# Designing a minibinder against ElaA, edit by edit

A protein surface made of a β-strand and neighboring helices poses a mixed chemical problem. Its backbone and polar side chains already hydrogen-bond with water, so a partner has to replace the bonds it displaces while also fitting around hydrophobic and charged groups. The ElaA protein from Halieaceae presents such a surface, and the partner here is a 90-residue minibinder.

Target sequence: MTPLTWQWLSFDSLSNLQLYQMLALRSEVFVVEQDCAYQDLDGKDLKALHLVGALDDKVLATARLLPVGVSYPDAASIGRIVVHPSLRGQDLGRKTVKLALEQYQRLWPSEALLIGAQARLTRFYEELGFVSEGEIYDEDGIDHITMRWAKCA

Starting binder: GARITVFFLEDGSIVINAQNLTEEEVKKLNKMLKEAAAALREAYKAYRAAKGGDANSPEFRELMKEIFRKFIEKYIGDIPIEFDESEKKQ

Predicted structure:
């Protein structure tokens, strides 16, 4: 078993090394692996809480949690979920999303939560309690759908 | 008020959440985490060697809490520490 140390950090609390490695990991997966040129640095990182999963000072997993008003006027959001390729097959993607859901629930239990999910991952997010909302849309050449995290009434 | 919450997960992972810390306190926390991580890795190795070790055992989790408490007291001193295991309740 290879336990990671997980931290929630505001942008200003990231060390230079953590910031560099987080962005390098996102670039490796979203740009290099997916062979898709797009601007990953959308300005929202400055307003985010960042989840950093690390082993021996190497960032191996990330997620980004945004408060209401940053991506959606009436909802918080989760995005930029990345697991280092060397750790695929260990279900760390689900763990990363679950940790982000738990932080959202601690911080903003009365606010809605939305994500822009790749359409091919709809079942993955449904298993985590998300429900599709609206129609499929294209973003950077990839089909997406907005999903809402369902709360019990 | 400033506070630190530490979550111990069933797979042996640790999640640290710090609220309302000053910039100086965040710097101290980050320095503490580098040293605590090394101490936790050494404790894990020793526990496995002595016990054949399940990292999820209650005994090891209490050891980890004491290590974190000592490091936070050393580096930060007066920030309340909460250990939350609510995710184990299923």
């Amino acid at each position: 078993m290879t336990p990671l140390t997980w931290q929630w950090l505001s942008f200003d609390s990231l060390s230079n090394l953590q910031l560099y490695q987080m962005l390098a990991l996102r670039s490796e997966v979203f740009v290099v692996e997916q062979d898709c040129a797009y601007q990953d640095l959308d300005g929202k990182d400055l307003k985010a809480l960042h989840l950093v999963g690390a082993l021996d000072d190497k960032v191996l997993a990330t997620a980004r949690l945004l408060p209401v008003g940053v991506s959606y006027p009436d909802a918080a959001s989760i995005g930029r979920i990345v697991v280092h390729p060397s750790l695929r097959g260990q279900d760390l993607g689900r763990k990363t999303v679950k940790l982000a859901l738990e932080q959202y629930q601690r911080l903003w239990p009365s606010e809605a939560l939305l994500i822009g999910a790749q359409a091919r991952l709809t079942r993955f997010y449904e298993e985590l309690g998300f429900v599709s909302e609206g129609e499929i849309y294209d973003e950077d050449g990839i089909d997406h759908i907005t999903m809402r995290w369902a709360k019990c009434a | 008020g400033a506070r630190i919450t530490v979550f111990f997960l069933e797979d042996g992972s640790i999640v640290i959440n710090a609220q309302n810390l000053t910039e100086e306190e965040v710097k101290k926390l980050n320095k503490m985490l580098k040293e605590a991580a090394a101490a936790l890795r050494e404790a894990y190795k020793a526990y496995r060697a002595a016990k054949g070790g399940d990292a999820n055992s209650p005994e090891f989790r209490e050891l980890m809490k004491e290590i974190f408490r000592k490091f936070i007291e050393k580096y930060i001193g007066d920030i309340p520490i909460e250990f939350d295991e609510s995710e184990k309740k299923q």

All structures and outcomes here reflect what a prediction model makes of the interface, and none is a laboratory measurement. Each variant is made from, and compared with, the best binder so far, called the working design. At first that is the starting binder, which the model cannot place on the target with confidence.

## Glutamine in place of Glu23

With glutamine in place of Glu23, predicted binding is much stronger. The binder now takes up a defined position, and Gln23, in its first helix, hydrogen-bonds to the backbone of target Leu14. Glutamine is about the size of glutamate but is neutral and can donate a hydrogen bond, which may suit it better to an exposed stretch of backbone. This variant becomes the working design.

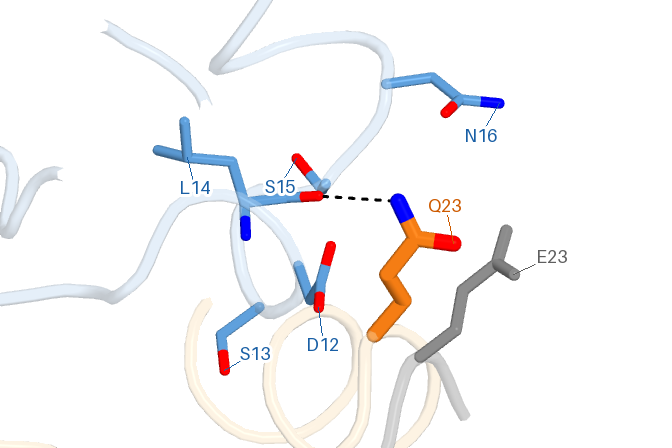
Glutamine (orange) in place of Glu23 (gray) near target Leu14, Ser15 and Asn16 (blue), with the old binder laid onto the new pose. Only one of the repeated predictions is pictured each time, with dashes for its possible hydrogen bonds; the text goes by what most predictions agree on, which may be fewer bonds.

## Serine in place of Val15, leucine in place of Lys89

Serine in place of Val15 and leucine in place of Lys89 make predicted binding much weaker, and both edits are dropped. Val15, on the binder's second strand, rests against target Trp6 and Leu99, while the loop residue Lys89 has no lasting contact. The variant cannot be placed reliably. A small polar group on a hydrophobic patch is the likelier cause, though the edits are not tested separately.

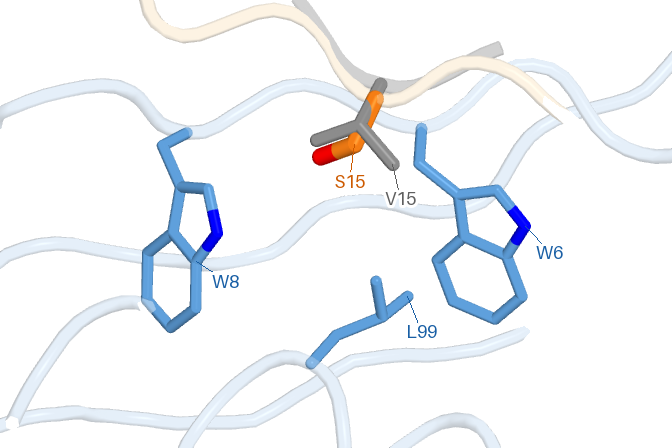
Serine in place of Val15, with target Trp6, Trp8 and Leu99.

## Threonine in place of Ala18, arginine in place of Ala37

Predicted affinity is higher with threonine in place of Ala18 and arginine in place of Ala37. On the second strand, Thr18 keeps alanine's backbone pairing with target Trp8, adds a hydrogen bond to that residue's backbone and lies against target Leu9. In the first helix, Arg37 spans a gap that alanine cannot, hydrogen-bonding to target Thr5 and the backbone of Pro3 and touching Leu55.

These gains appear to outweigh the loss of binder Leu21's backbone hydrogen bond to target Ser13 and of Lys34's packing against target Asp57. Either edit could be responsible, and both carry forward.

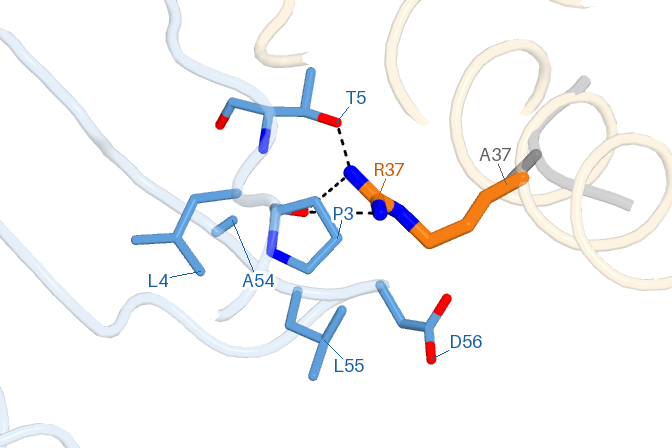
Arginine in place of Ala37, with target Pro3, Thr5 and Leu55.

## Serine in place of Leu29, arginine in place of Lys34

Putting serine in place of Leu29 and arginine in place of Lys34, both in the first helix, gives much lower predicted affinity. In the working design, Leu29 only grazes target Gln7, and Lys34 forms a salt bridge with target Asp57. The variant has no dependable binding position. Serine may undermine the helix or its packing, or arginine's broader tip may fit poorly despite keeping the charge. Neither edit is kept.

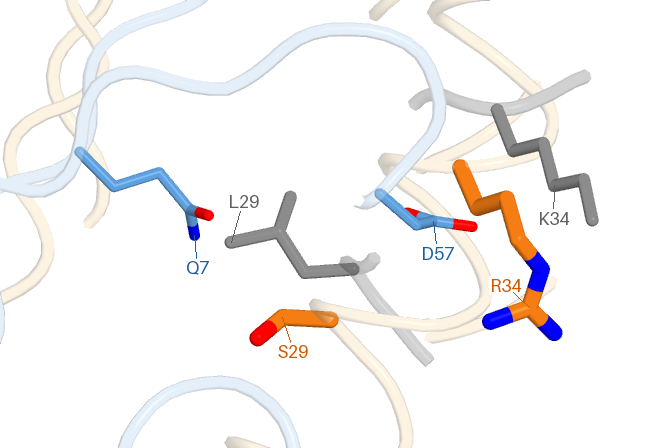
Arginine in place of Lys34 and serine in place of Leu29, with target Gln7 and Asp57.

## Tryptophan in place of Val15, aspartate in place of Leu21

Tryptophan in place of Val15, together with aspartate in place of Leu21, leaves predicted binding much weaker. Again the model finds no convincing complex. A large indole ring may not fit where valine meets target Trp6 and Leu99. The loop residue Leu21 merely brushes target Ser13, but a charge there could disturb the binder itself. The working design stays as it is.

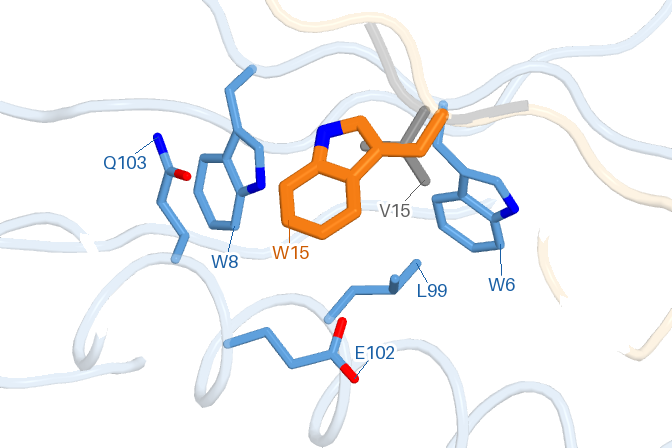
Tryptophan in place of Val15, with target Trp6, Trp8 and Leu99.

## Glutamate in place of Phe7, aspartate in place of Asn17

Glutamate in place of Phe7 and aspartate in place of Asn17 give stronger predicted binding, and both join the working design. The contacts do not readily explain it. On the first strand, Phe7's contact with target Arg106 gives way to a negative charge near target Glu102, normally unfavorable. On the second, Asp17 keeps asparagine's hydrogen bond to target Gln103, and its charge may complement nearby Arg106.

Elsewhere, binder Ser13 and Ile14 gain hydrogen bonds to the backbone of target Leu4, while binder Val15, Leu33 and Arg37 lose some packing. The longer strand pairing may be what counts.

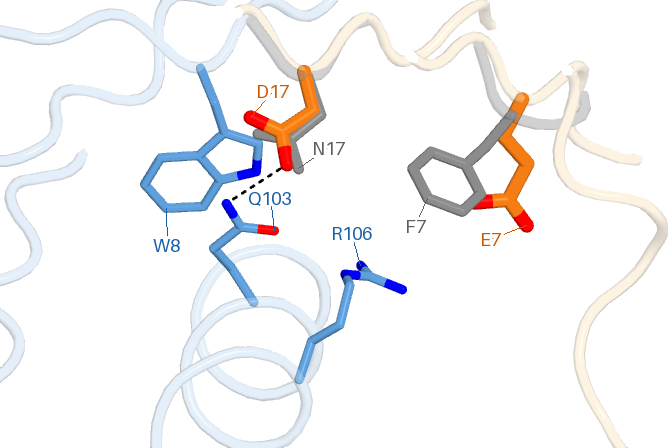
Aspartate in place of Asn17 and glutamate in place of Phe7, with target Trp8, Gln103 and Arg106.

## Phenylalanine in place of Leu21, lysine in place of Asp84

The variant with phenylalanine in place of Leu21 and lysine in place of Asp84 has higher predicted affinity. Both positions are in loops. Phe21 skims target Ser13 just as leucine does, and position 84 has no consistent target contact before or after. Binder Asp17 newly settles against target Trp8, so the benefit may be indirect, but its source is unclear. Both edits are kept.

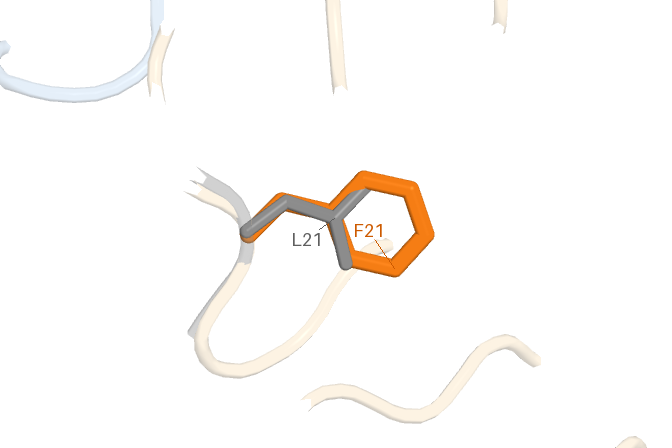
Phenylalanine in place of Leu21, with no target residue close enough to be drawn.

## Glutamine in place of Thr18

Predicted binding is much weaker with glutamine in place of Thr18. Gln18 still touches target Leu9 and finds a hydrogen bond to Gln7, but threonine's bonds to the backbone of target Trp8 are gone. The binder's helix contacts change too: Val26 leaves target Leu9, and Gln23 trades target Ser15 and Asn16 for the backbone of Asp12.

Threonine is short, branched near the backbone and well suited to strands, so it probably holds this end of the pairing in a way flexible glutamine cannot. Thr18 stays.

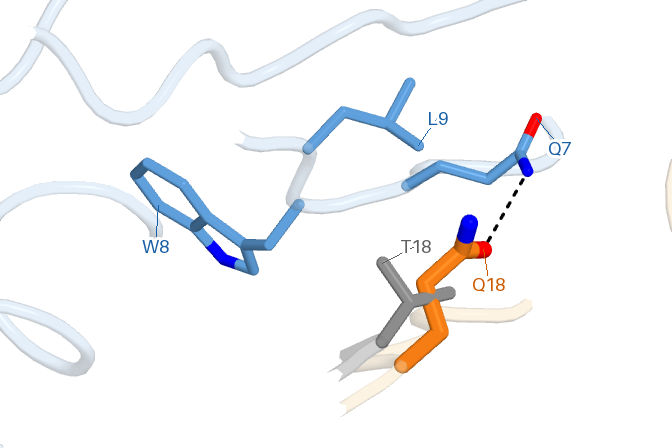
Glutamine in place of Thr18, with target Gln7, Trp8 and Leu9.

## Leucine in place of Val15, asparagine in place of Asp17

With leucine in place of Val15 and asparagine in place of Asp17, predicted affinity is much lower. Leu15 contacts target Trp6 but misses Leu99. Asn17 keeps target Trp8 and Gln103 as partners but, being neutral, loses the salt bridge that Asp17 makes with target Arg106 in the working design.

Binder Ser13 and Thr18 also lose their hydrogen bonds to the target backbone, suggesting that the pairing loosens at both ends. New contacts, including a salt bridge from binder Arg41 to target Asp56, do not make up the difference, and the variant is set aside.

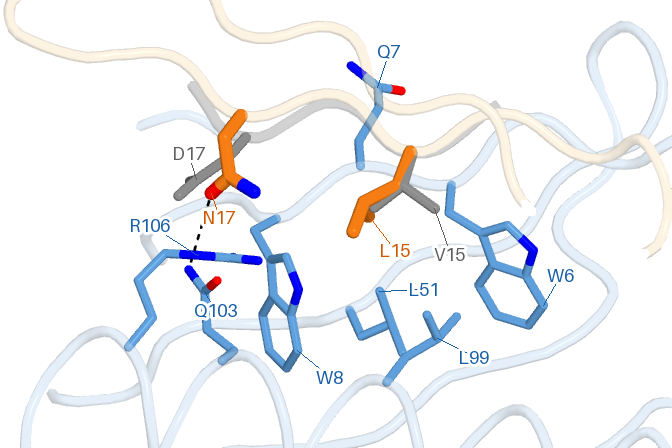
Leucine in place of Val15 and asparagine in place of Asp17, with target Trp6, Trp8, Leu99, Gln103 and Arg106.

## Methionine in place of Ile14, serine in place of Val26

Combining methionine in place of Ile14 with serine in place of Val26 makes predicted binding much weaker. On the second strand, Met14 preserves the backbone bonds to target Leu4 and Trp6 and adds contact with Thr5. In the helix, Val26 covers target Leu9 and Ser13, whereas Ser26 scarcely reaches Ser13. Binder Thr18 also lets go of target Trp8 and Leu9. Valine's hydrophobic bulk may therefore support the adjacent strand. Neither edit carries forward.

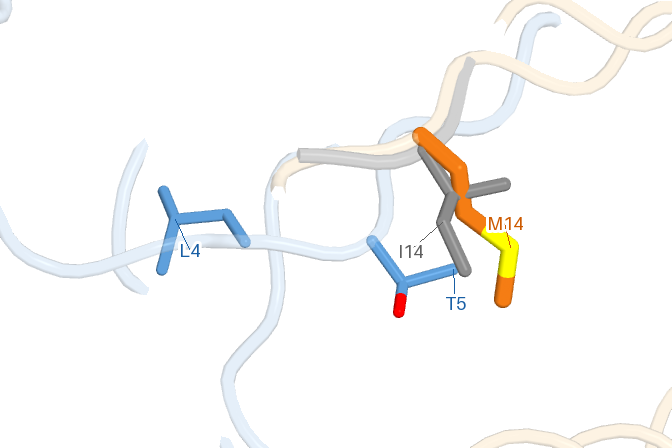
Methionine in place of Ile14, with target Leu4 and Thr5.

## Alanine in place of Val26, aspartate in place of Asn30

Alanine in place of Val26 and aspartate in place of Asn30 yield much lower predicted affinity, so both are discarded. Ala26 touches target Ser13 but falls short of Leu9. A helical turn away, Asn30 hydrogen-bonds to target Gln7 and Gln18, while Asp30 keeps only Gln18, perhaps because its side chain cannot act as a donor. Binder Thr18 loses its backbone pairing and its contact with target Leu9, and Gln23 loses its bond to target Leu14. Either edit could set off these wider changes.

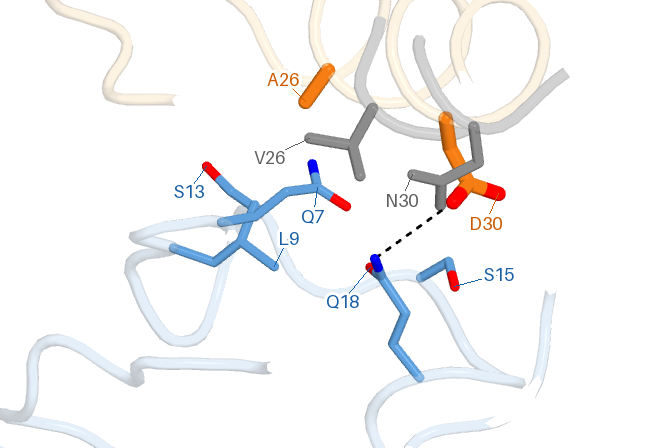
Aspartate in place of Asn30 and alanine in place of Val26, with target Gln7, Leu9, Ser13 and Gln18.

## Methionine in place of Ile14, proline in place of Glu85

Predicted binding is essentially unchanged by methionine in place of Ile14 and proline in place of Glu85, and the working design stands. Met14 again keeps the backbone bonds and touches target Thr5, while loop position 85 has no stable partner either way. Binder Ser13 swaps its hydrogen bond to target Leu4 for contact with Pro3. Since methionine is tolerated here, Ser26 is the likelier cause of the loss in the earlier Met14 variant.

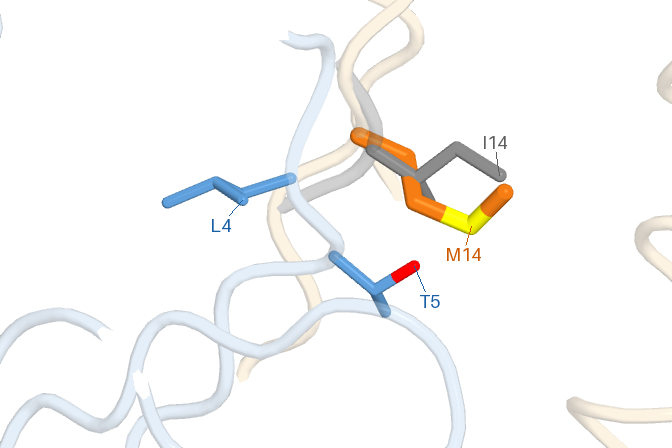
Methionine in place of Ile14, beside target Leu4 and Thr5.

## Phenylalanine in place of Leu33, isoleucine in place of Lys34

Predicted affinity is lower with phenylalanine in place of Leu33 and isoleucine in place of Lys34. In the helix, Phe33 retains leucine's contact with target Thr5 and extends to Gln7, which binder Ile16 now touches too. Ile34, however, gives up lysine's packing and salt bridge with target Asp57. Extra hydrophobic contact on polar residues seems a poor trade for a charge pair, although the two effects are not separated. The variant is not kept.

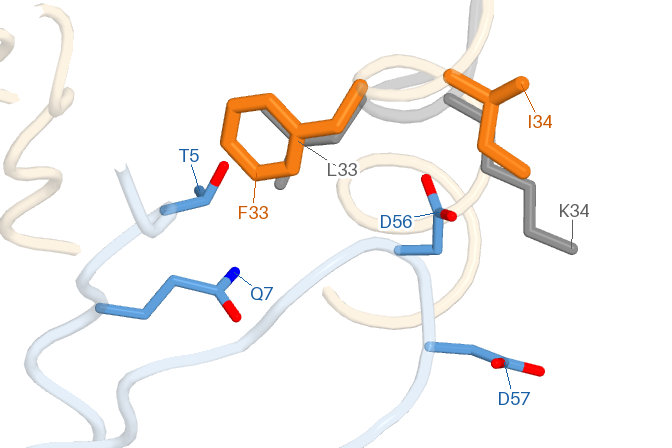
Phenylalanine in place of Leu33 and isoleucine in place of Lys34, with target Thr5, Gln7 and Asp57.

## Isoleucine in place of Asp11

On its own, isoleucine in place of Asp11 makes predicted binding much weaker. Asp11, in the loop leading into the second strand, forms a salt bridge with target Lys95. With isoleucine, the binder's placement becomes uncertain. The lost charge pair is a plausible cause, and aspartate also suits tight turns far better than isoleucine does. Asp11 is retained.

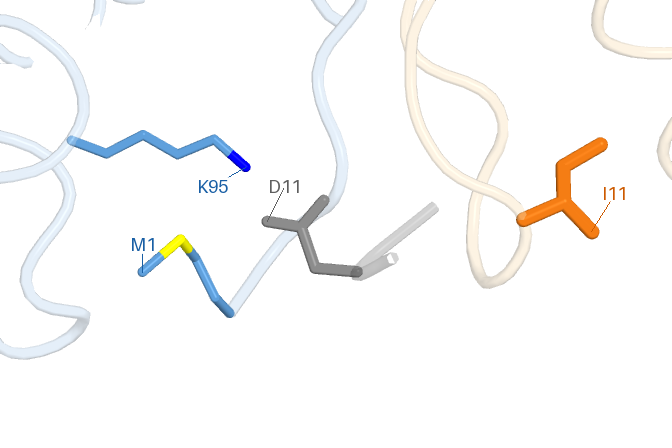
Isoleucine in place of Asp11 near target Met1 and Lys95, with the variant laid onto the earlier design's pose.

## Leucine in place of Val15, serine in place of Val26

Leucine in place of Val15 and serine in place of Val26 give weaker predicted binding, and neither is adopted. Leu15 again keeps target Trp6 but loses Leu99. Ser26 hydrogen-bonds to the backbone of target Ser13, but neither it nor Thr18 now covers target Leu9, and binder Gln23 loses target Leu14 and Ser15. Thr18's backbone pairing survives, which may explain why the drop is smaller than in the other variants carrying Leu15 or Ser26.

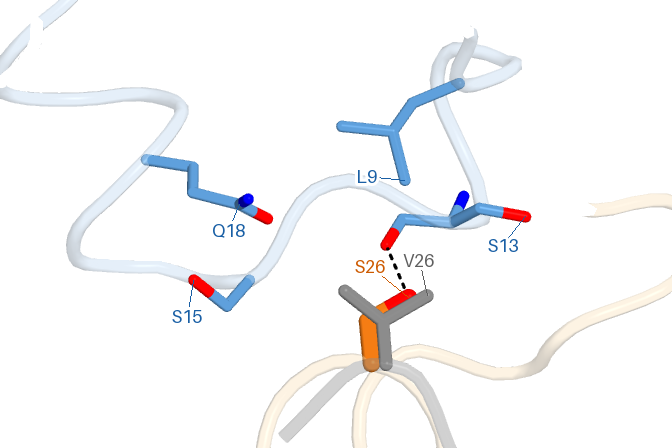
Serine in place of Val26, with target Leu9, Ser13, Ser15 and Gln18.

## The resulting design

The best design overall has glutamate in place of Phe7, aspartate in place of Asn17, threonine in place of Ala18, phenylalanine in place of Leu21, glutamine in place of Glu23, arginine in place of Ala37 and lysine in place of Asp84. Its predicted binding is much stronger than the starting binder's, and its interface is modelled with confidence.

Final binder: GARITVEFLEDGSIVIDTQNFTQEEVKKLNKMLKEARAALREAYKAYRAAKGGDANSPEFRELMKEIFRKFIEKYIGDIPIEFKESEKKQ

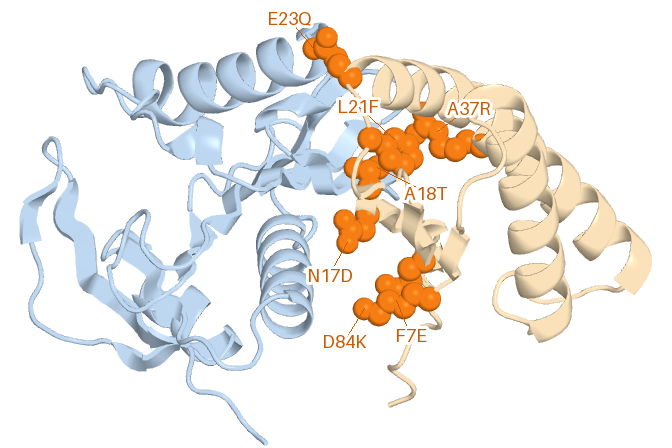
The whole final complex, with the target in pale blue, the binder in pale orange and side chains that differ from the start as orange spheres.

## What ElaA wants from a binder

The predictions favor a strand that pairs with the target's own, joining the backbones of binder Ile14, Ile16 and Thr18 to target Leu4, Trp6 and Trp8. They favor compact side chains at two of its positions: valine at 15 against target Trp6 and Leu99, and threonine at 18 beside target Leu9. Position 14 appears to tolerate methionine. Aspartates at binder positions 11 and 17 meet target Lys95 and Arg106.

Along the binder's helix, the predictions favor neutral amides at 23 and 30 for hydrogen bonding, valine at 26 to cover target Leu9, lysine at 34 opposite target Asp57, and arginine at 37 reaching target Thr5. The evidence is cleanest at positions 11, 18 and 23, each edited alone, while the rest is inferred from paired edits.

The predictions argue against glutamate at 23, a polar or bulkier residue at 15, a smaller one at 26, and removing the charges that form these salt bridges. Above all, they argue against edits that break the backbone pairing between binder position 18 and target Trp8, since every variant that loses it has much weaker predicted binding, whatever contacts it gains.